# Fitting an antibody to a winged helix domain

How does an antibody hold a surface where small hydrophobic side chains lie among acids, bases and exposed backbone? That is the problem posed by this site on the ArnR1-like winged helix-turn-helix domain-containing protein from a Candidatus Bathyarchaeota archaeon.

Target sequence: MVDGLAGKRRGRIEIMMDILDRASKGMNKTDIGYGANLNLNMVNGYLPLLMKRGLIVRVDGETGDIFRITQKGRKVLKNYREIEKIT

Starting Fv: VH: EVQLVESGPALVKPTQTLTLTCSFSGFSLSTTKAIVSWIRQPPGKALEWLALIDTEGDSDYITYSSSLKTRLTISKDTSKSQVVLTMTNMDPVDTATYYCARIELTTTTIRRIFDLWGRGTLVTVSS VL: QPVLTQPPSASGTPGQRVTISCSGSSSNIGSNYASWYQQVPGTAPKLLIYGNNKRPSGVPDRFSGSKSATSASLAISGLQSEDEADYYCAAPAGRYSDGAVFGGGTKLTVL

All structures and binding effects here are computational predictions, not measurements. Numbering is sequential along each chain; binder residues are marked VH or VL, and unmarked ones are the target's. Each step mutates the incumbent, the best design so far, and only improvements are kept.

## Step 1: VH T32->S, K33->H and Y61->D

Once VH T32->S, K33->H and Y61->D are made, the binder is predicted to grip more tightly than the starting design. Neither CDR-H1 position makes steady contact, before or after. In CDR-H2, VH Y61 lies against R68, Q71 and R74, whereas the aspartate only brushes Q71. An acid may suit this basic neighbourhood, though the credit cannot be divided. All three mutations carry forward.

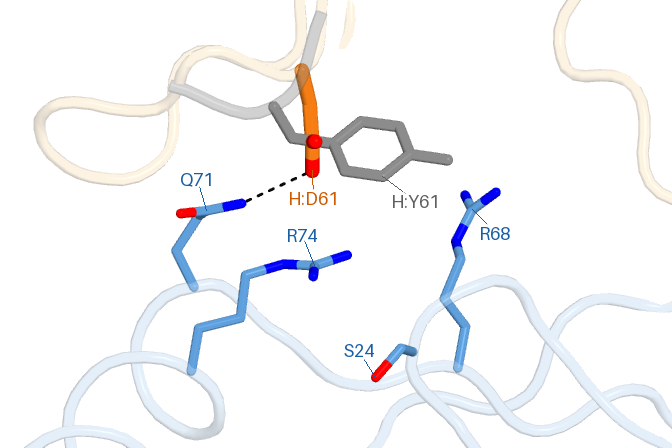
VH Y61->D near target S24, R68, Q71 and R74, with the old side chain gray, the new one orange and target residues blue. In every panel, a dashed line is a polar contact in that particular model; the discussion ignores those that don't recur across predictions.

## Step 2: VH E56->L and T107->G

Swap in VH E56->L and T107->G, and the model gives a stronger binder. VH E56 in CDR-H2 touches T70 and hydrogen-bonds to the backbone of Q71 and K72; leucine has no steady partner, nor does either residue at VH 107. However, VH D61 now reaches T70 and the Q71 backbone, so removing a competing acid may let it settle. This variant becomes the incumbent.

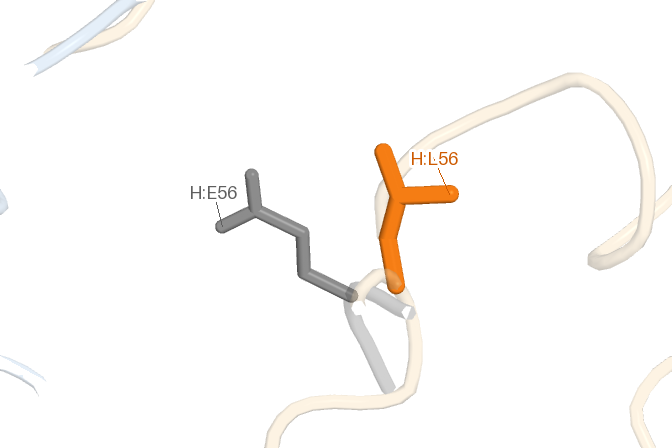
VH E56->L, with the old binder overlaid on the new pose and no target residue near enough to draw.

## Step 3: VH I103->V, VH I110->L and VL N32->F

The computed call for VH I103->V, VH I110->L and VL N32->F is that binding is sharply down. In the incumbent, VH I110 of CDR-H3 rests on V57 and V59 and pairs its backbone with R58 and D60. VH I103 has no steady contact, and VL N32 grazes E62. The variant cannot be placed reliably, so no new contacts explain the loss.

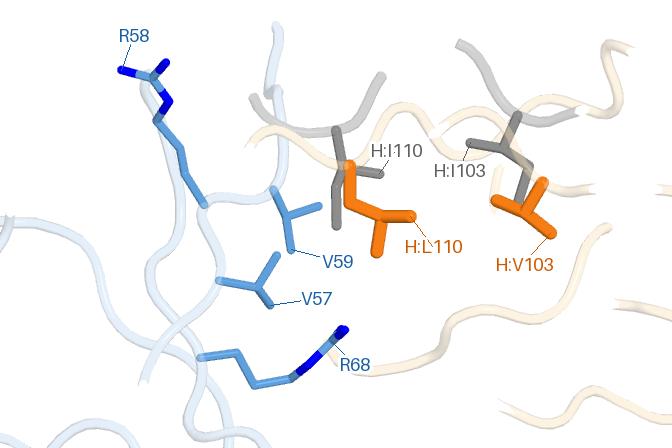
VH I110->L and I103->V, with target V57, R58, V59 and R68.

## Step 4: VH D61->Y, VL N32->Y and VL D98->L

With VH D61->Y, VL N32->Y and VL D98->L, predicted binding falls steeply. The restored VH tyrosine leans on R68, giving up T70 and Q71. In CDR-L3, leucine replaces the VL D98 salt bridge to R68 with plain packing, while VL Y32 still only grazes E62. Removing two acids near a basic patch is a plausible cause.

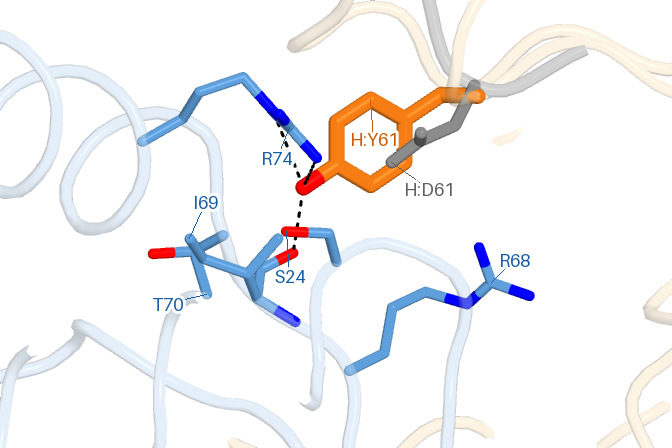
VH D61->Y, with the old binder overlaid on the new pose, near target S24, R68, I69, T70 and R74.

## Step 5: VH D58->N and VL Y33->R

Once VH D58->N and VL Y33->R are made, the expected grip is looser than the incumbent's. VH 58 scarcely reaches K72 either way. In CDR-L1, VL Y33 covers G61 and E62; arginine adds a salt bridge to D60 and hydrogen bonds to the loop's backbone. Meanwhile, VL N52 loses its hydrogen bond to E62 and VL K67 its packing there, so the new bonds may come at the neighbours' expense.

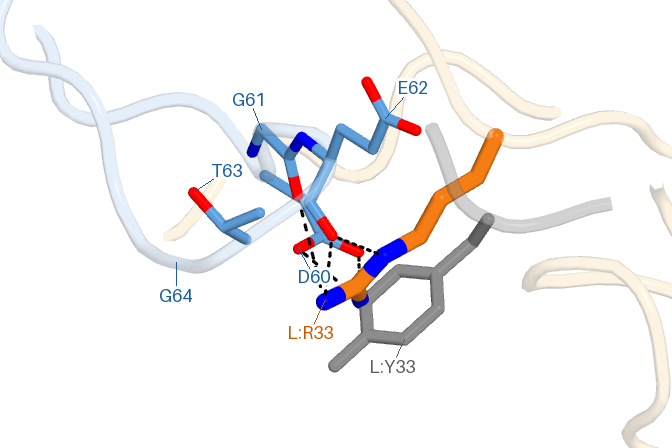
VL Y33->R beside target D60, G61, E62, T63 and G64.

## Step 6: VH T109->I, VH I110->L and VL Y33->R

Swap in VH T109->I, VH I110->L and VL Y33->R, and the predicted binder ends up much weaker. VL R33 forms salt bridges with both D60 and E62, but CDR-H3 sheds contacts: VH 109 keeps R58 and loses D60, and VH 110 keeps V59 and loses V57. Added charge pairing apparently cannot make up for a poorer fit along the strand.

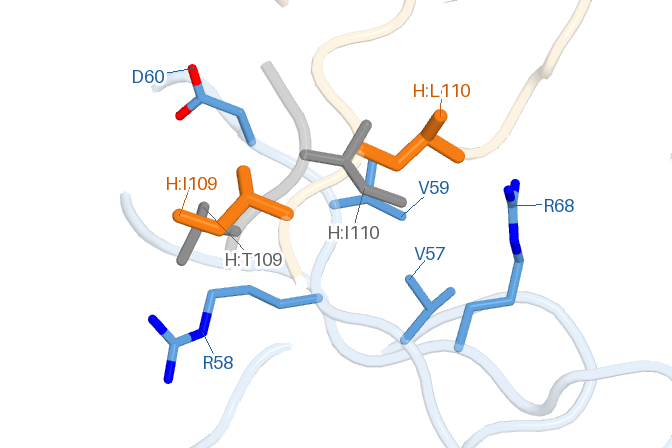
VH I110->L and T109->I against target V57, R58, V59, D60 and R68.

## Step 7: VH T109->D and VL Y33->L

For VH T109->D and VL Y33->L, the computed call is a large drop in binding. The aspartate gains a salt bridge to R58 but leaves D60, and the leucine keeps E62 but leaves G61. The pose shifts, VH R112 replaces VH R111 as the salt-bridge partner of D60, and VH D61 loses T70 and the Q71 backbone. An acid so near D60 may disturb the fit.

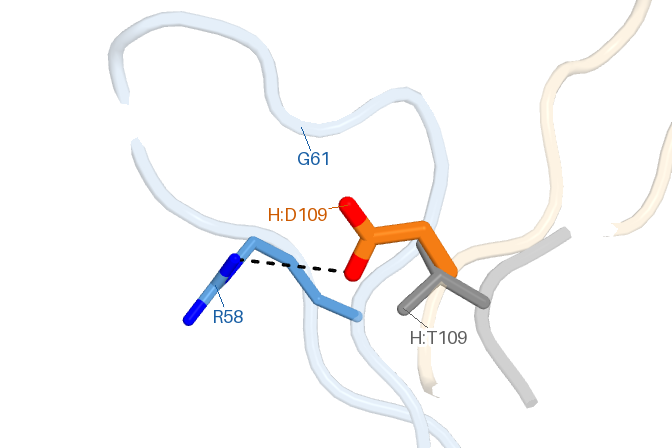
VH T109->D, with the old binder overlaid on the new pose, near target R58 and G61.

## Step 8: VH D61->N and VL N32->Y

With VH D61->N and VL N32->Y, modelled binding goes far down. Asparagine resembles aspartate without the charge, yet it abandons T70 and Q71 and only skims R68 and R74 as the pose moves. VL Y32 remains marginal at E62. The charge may matter, but this VL tyrosine also appears in step 4 and could contribute to both losses.

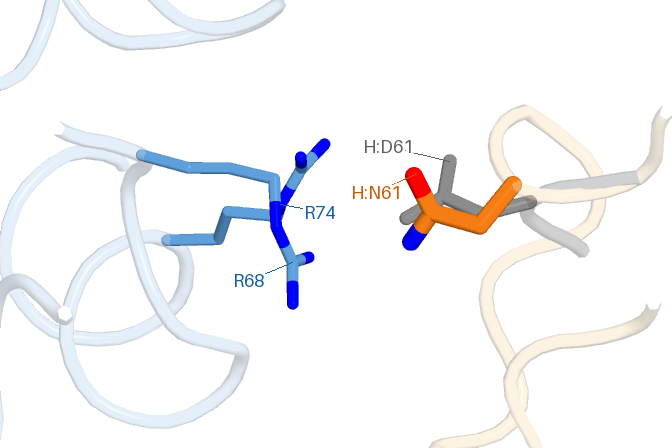
VH D61->N, with the old binder overlaid on the new pose, near target R68 and R74.

## Step 9: VH D61->H and VL R95->D

Once VH D61->H and VL R95->D are made, the binder is expected to hold less tightly. Histidine, like tyrosine, turns to R68 instead of T70 and Q71. In CDR-L3, the arginine's hydrogen bond to T63 gives way to a faint touch on I66. Either lost hydrogen bond could be responsible.

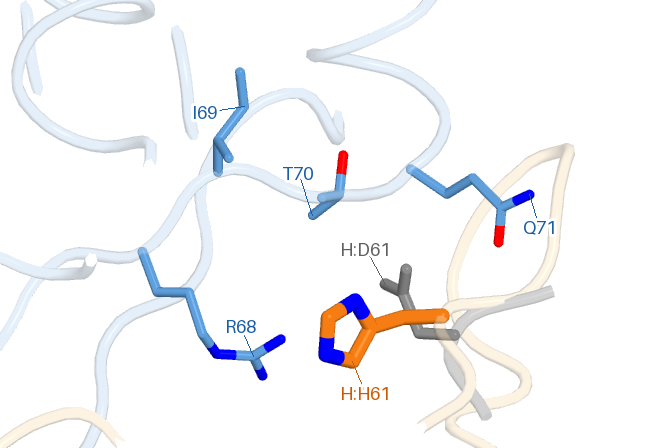
VH D61->H near target R68, I69, T70 and Q71.

## Step 10: VL Y96->S

Swap in VL Y96->S, and the prediction is a stronger binder. The CDR-L3 tyrosine sits against G26 and I66. Serine instead hydrogen-bonds to the K25 backbone and, through its own backbone, to R68. In CDR-H2, VH L56 gains V57 and T70, and VH D58 forms a salt bridge with K72. Losing the ring probably lets the Fv seat better, and this variant becomes the incumbent.

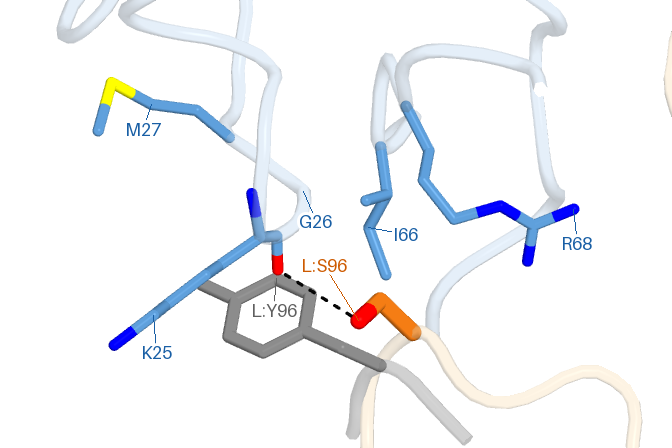
VL Y96->S among target K25, G26, M27, I66 and R68.

## Step 11: VH D61->N, R111->Y and R112->E

The call for VH D61->N, R111->Y and R112->E is that predicted binding is far lower. In the incumbent, VH D61 holds T70 and Q71, VH R111 pairs with D60, and VH R112 lies on V59. The variant has no dependable pose. Turning the positive end of CDR-H3 negative beside D60 is a reasonable suspect, as is neutralizing VH D61.

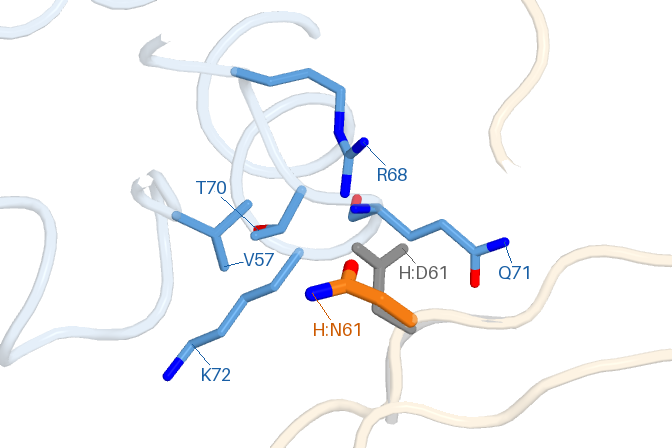
VH D61->N, with the variant overlaid on the earlier pose, near target V57, R68, T70, Q71 and K72.

## Step 12: VH S59->G, VH D61->F and VL S31->N

With VH S59->G, VH D61->F and VL S31->N, computed binding drops heavily. Glycine loses the serine's contact with K72, and VL 31 stays at the fringe of E62. Phenylalanine reaches V57 and T70 but cannot hydrogen-bond to Q71. VH L56 loses those same two partners, suggesting that the ring displaces it, and the VH D58 salt bridge also goes.

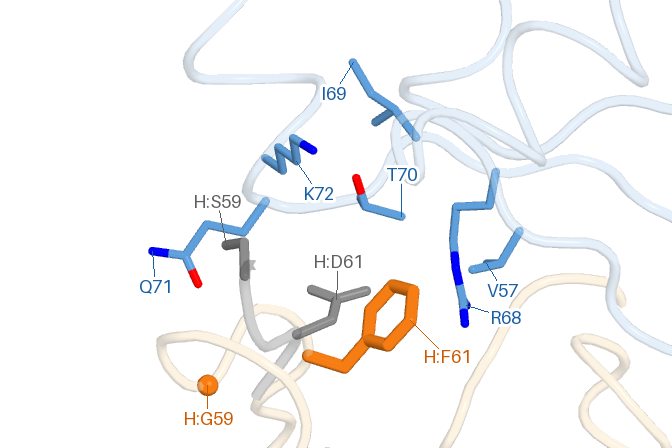
VH D61->F and S59->G near target V57, R68, I69, T70, Q71 and K72.

## Step 13: VH I110->L, VL N32->F and VL D98->L

Once VH I110->L, VL N32->F and VL D98->L are made, the predicted grip is much looser. VH L110 retains both valines and the backbone pairing, and VL F32 hardly meets E62. VL L98 touches R68 but cannot balance its charge, and VH D58 loses its salt bridge to K72. Those lost ion pairs may contribute, but the mutations cannot be separated here.

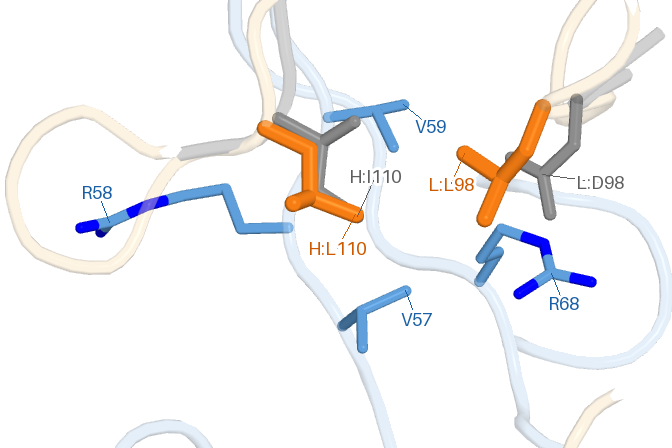
VH I110->L and VL D98->L, with target V57, R58, V59 and R68.

## Step 14: VH I110->L

Swap in VH I110->L alone, and the modelled binder is far weaker. Leucine keeps the backbone pairing and V59 but loses V57, while VH L56 and VH D58 lose their holds. Since V57 contact survives in step 13, that gap is unlikely to be the whole explanation. Isoleucine's beta branch favors extended backbone and may better position the loop.

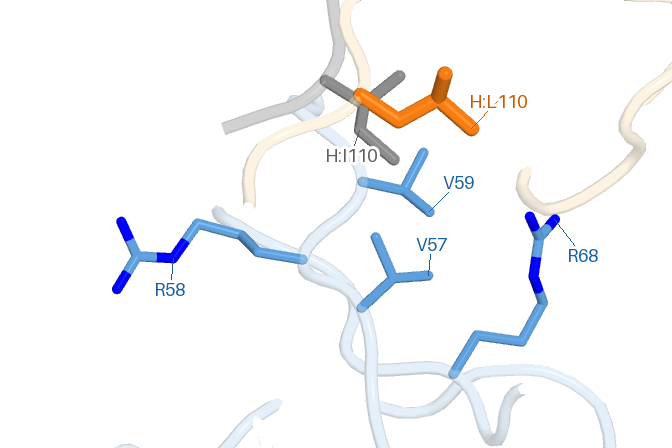
VH I110->L against target V57, R58, V59 and R68.

## Step 15: VL N32->F

For VL N32->F alone, the computed call is that binding is steeply down. Asparagine barely meets E62, and phenylalanine merely brushes E62 and I66, so direct contacts explain little. However, VL S96 loses both hydrogen bonds. The ring may crowd CDR-L3, although aromatics here also accompany large losses before that serine is introduced.

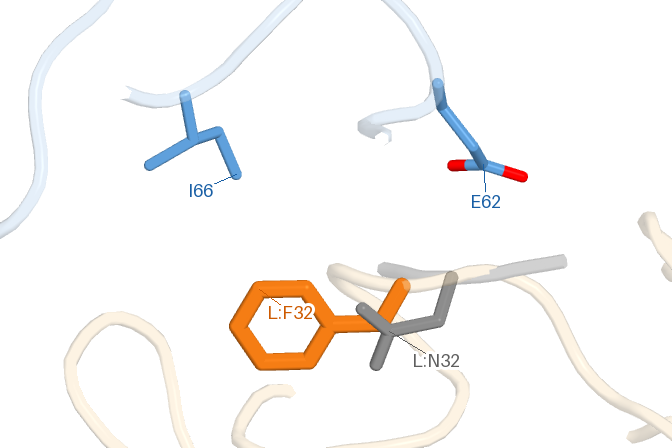
VL N32->F near target E62 and I66.

## What this target wants

The best design is the step 10 incumbent, predicted to bind far better than the start. It carries VH T32->S, K33->H, E56->L, Y61->D and T107->G, plus VL Y96->S.

Final Fv: VH: EVQLVESGPALVKPTQTLTLTCSFSGFSLSTSHAIVSWIRQPPGKALEWLALIDTLGDSDDITYSSSLKTRLTISKDTSKSQVVLTMTNMDPVDTATYYCARIELTGTTIRRIFDLWGRGTLVTVSS VL: QPVLTQPPSASGTPGQRVTISCSGSSSNIGSNYASWYQQVPGTAPKLLIYGNNKRPSGVPDRFSGSKSATSASLAISGLQSEDEADYYCAAPAGRSSDGAVFGGGTKLTVL

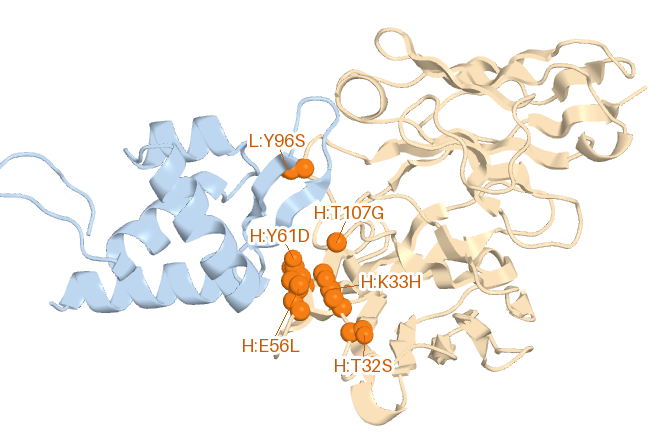
The final complex, with the target pale blue, the binder pale orange and mutated side chains as orange spheres.

The predictions favor a CDR-H3 that pairs its backbone with the R58–D60 strand, with isoleucine at VH 110 covering V57 and V59. Around it, they favor keeping VH T109 on R58 and VH R111 on D60. Nearby, VL Y33, VL N52 and framework VL K67 meet E62.

Basic target residues are matched with acids: VH D58 for K72 and VL D98 for R68. Aspartate is also favored at VH 61, against T70 and the Q71 backbone, though it is never changed alone. VH L56 adds hydrophobic cover on V57 and T70, and a small, polar serine at VL 96 reaches the K25 backbone.

The clearest things to avoid are leucine at VH 110 and phenylalanine at VL 32, each predicted to be very costly by itself. Variants adding salt bridges through VL R33 or VH D109 also fare worse, so judge a new contact together with what it displaces.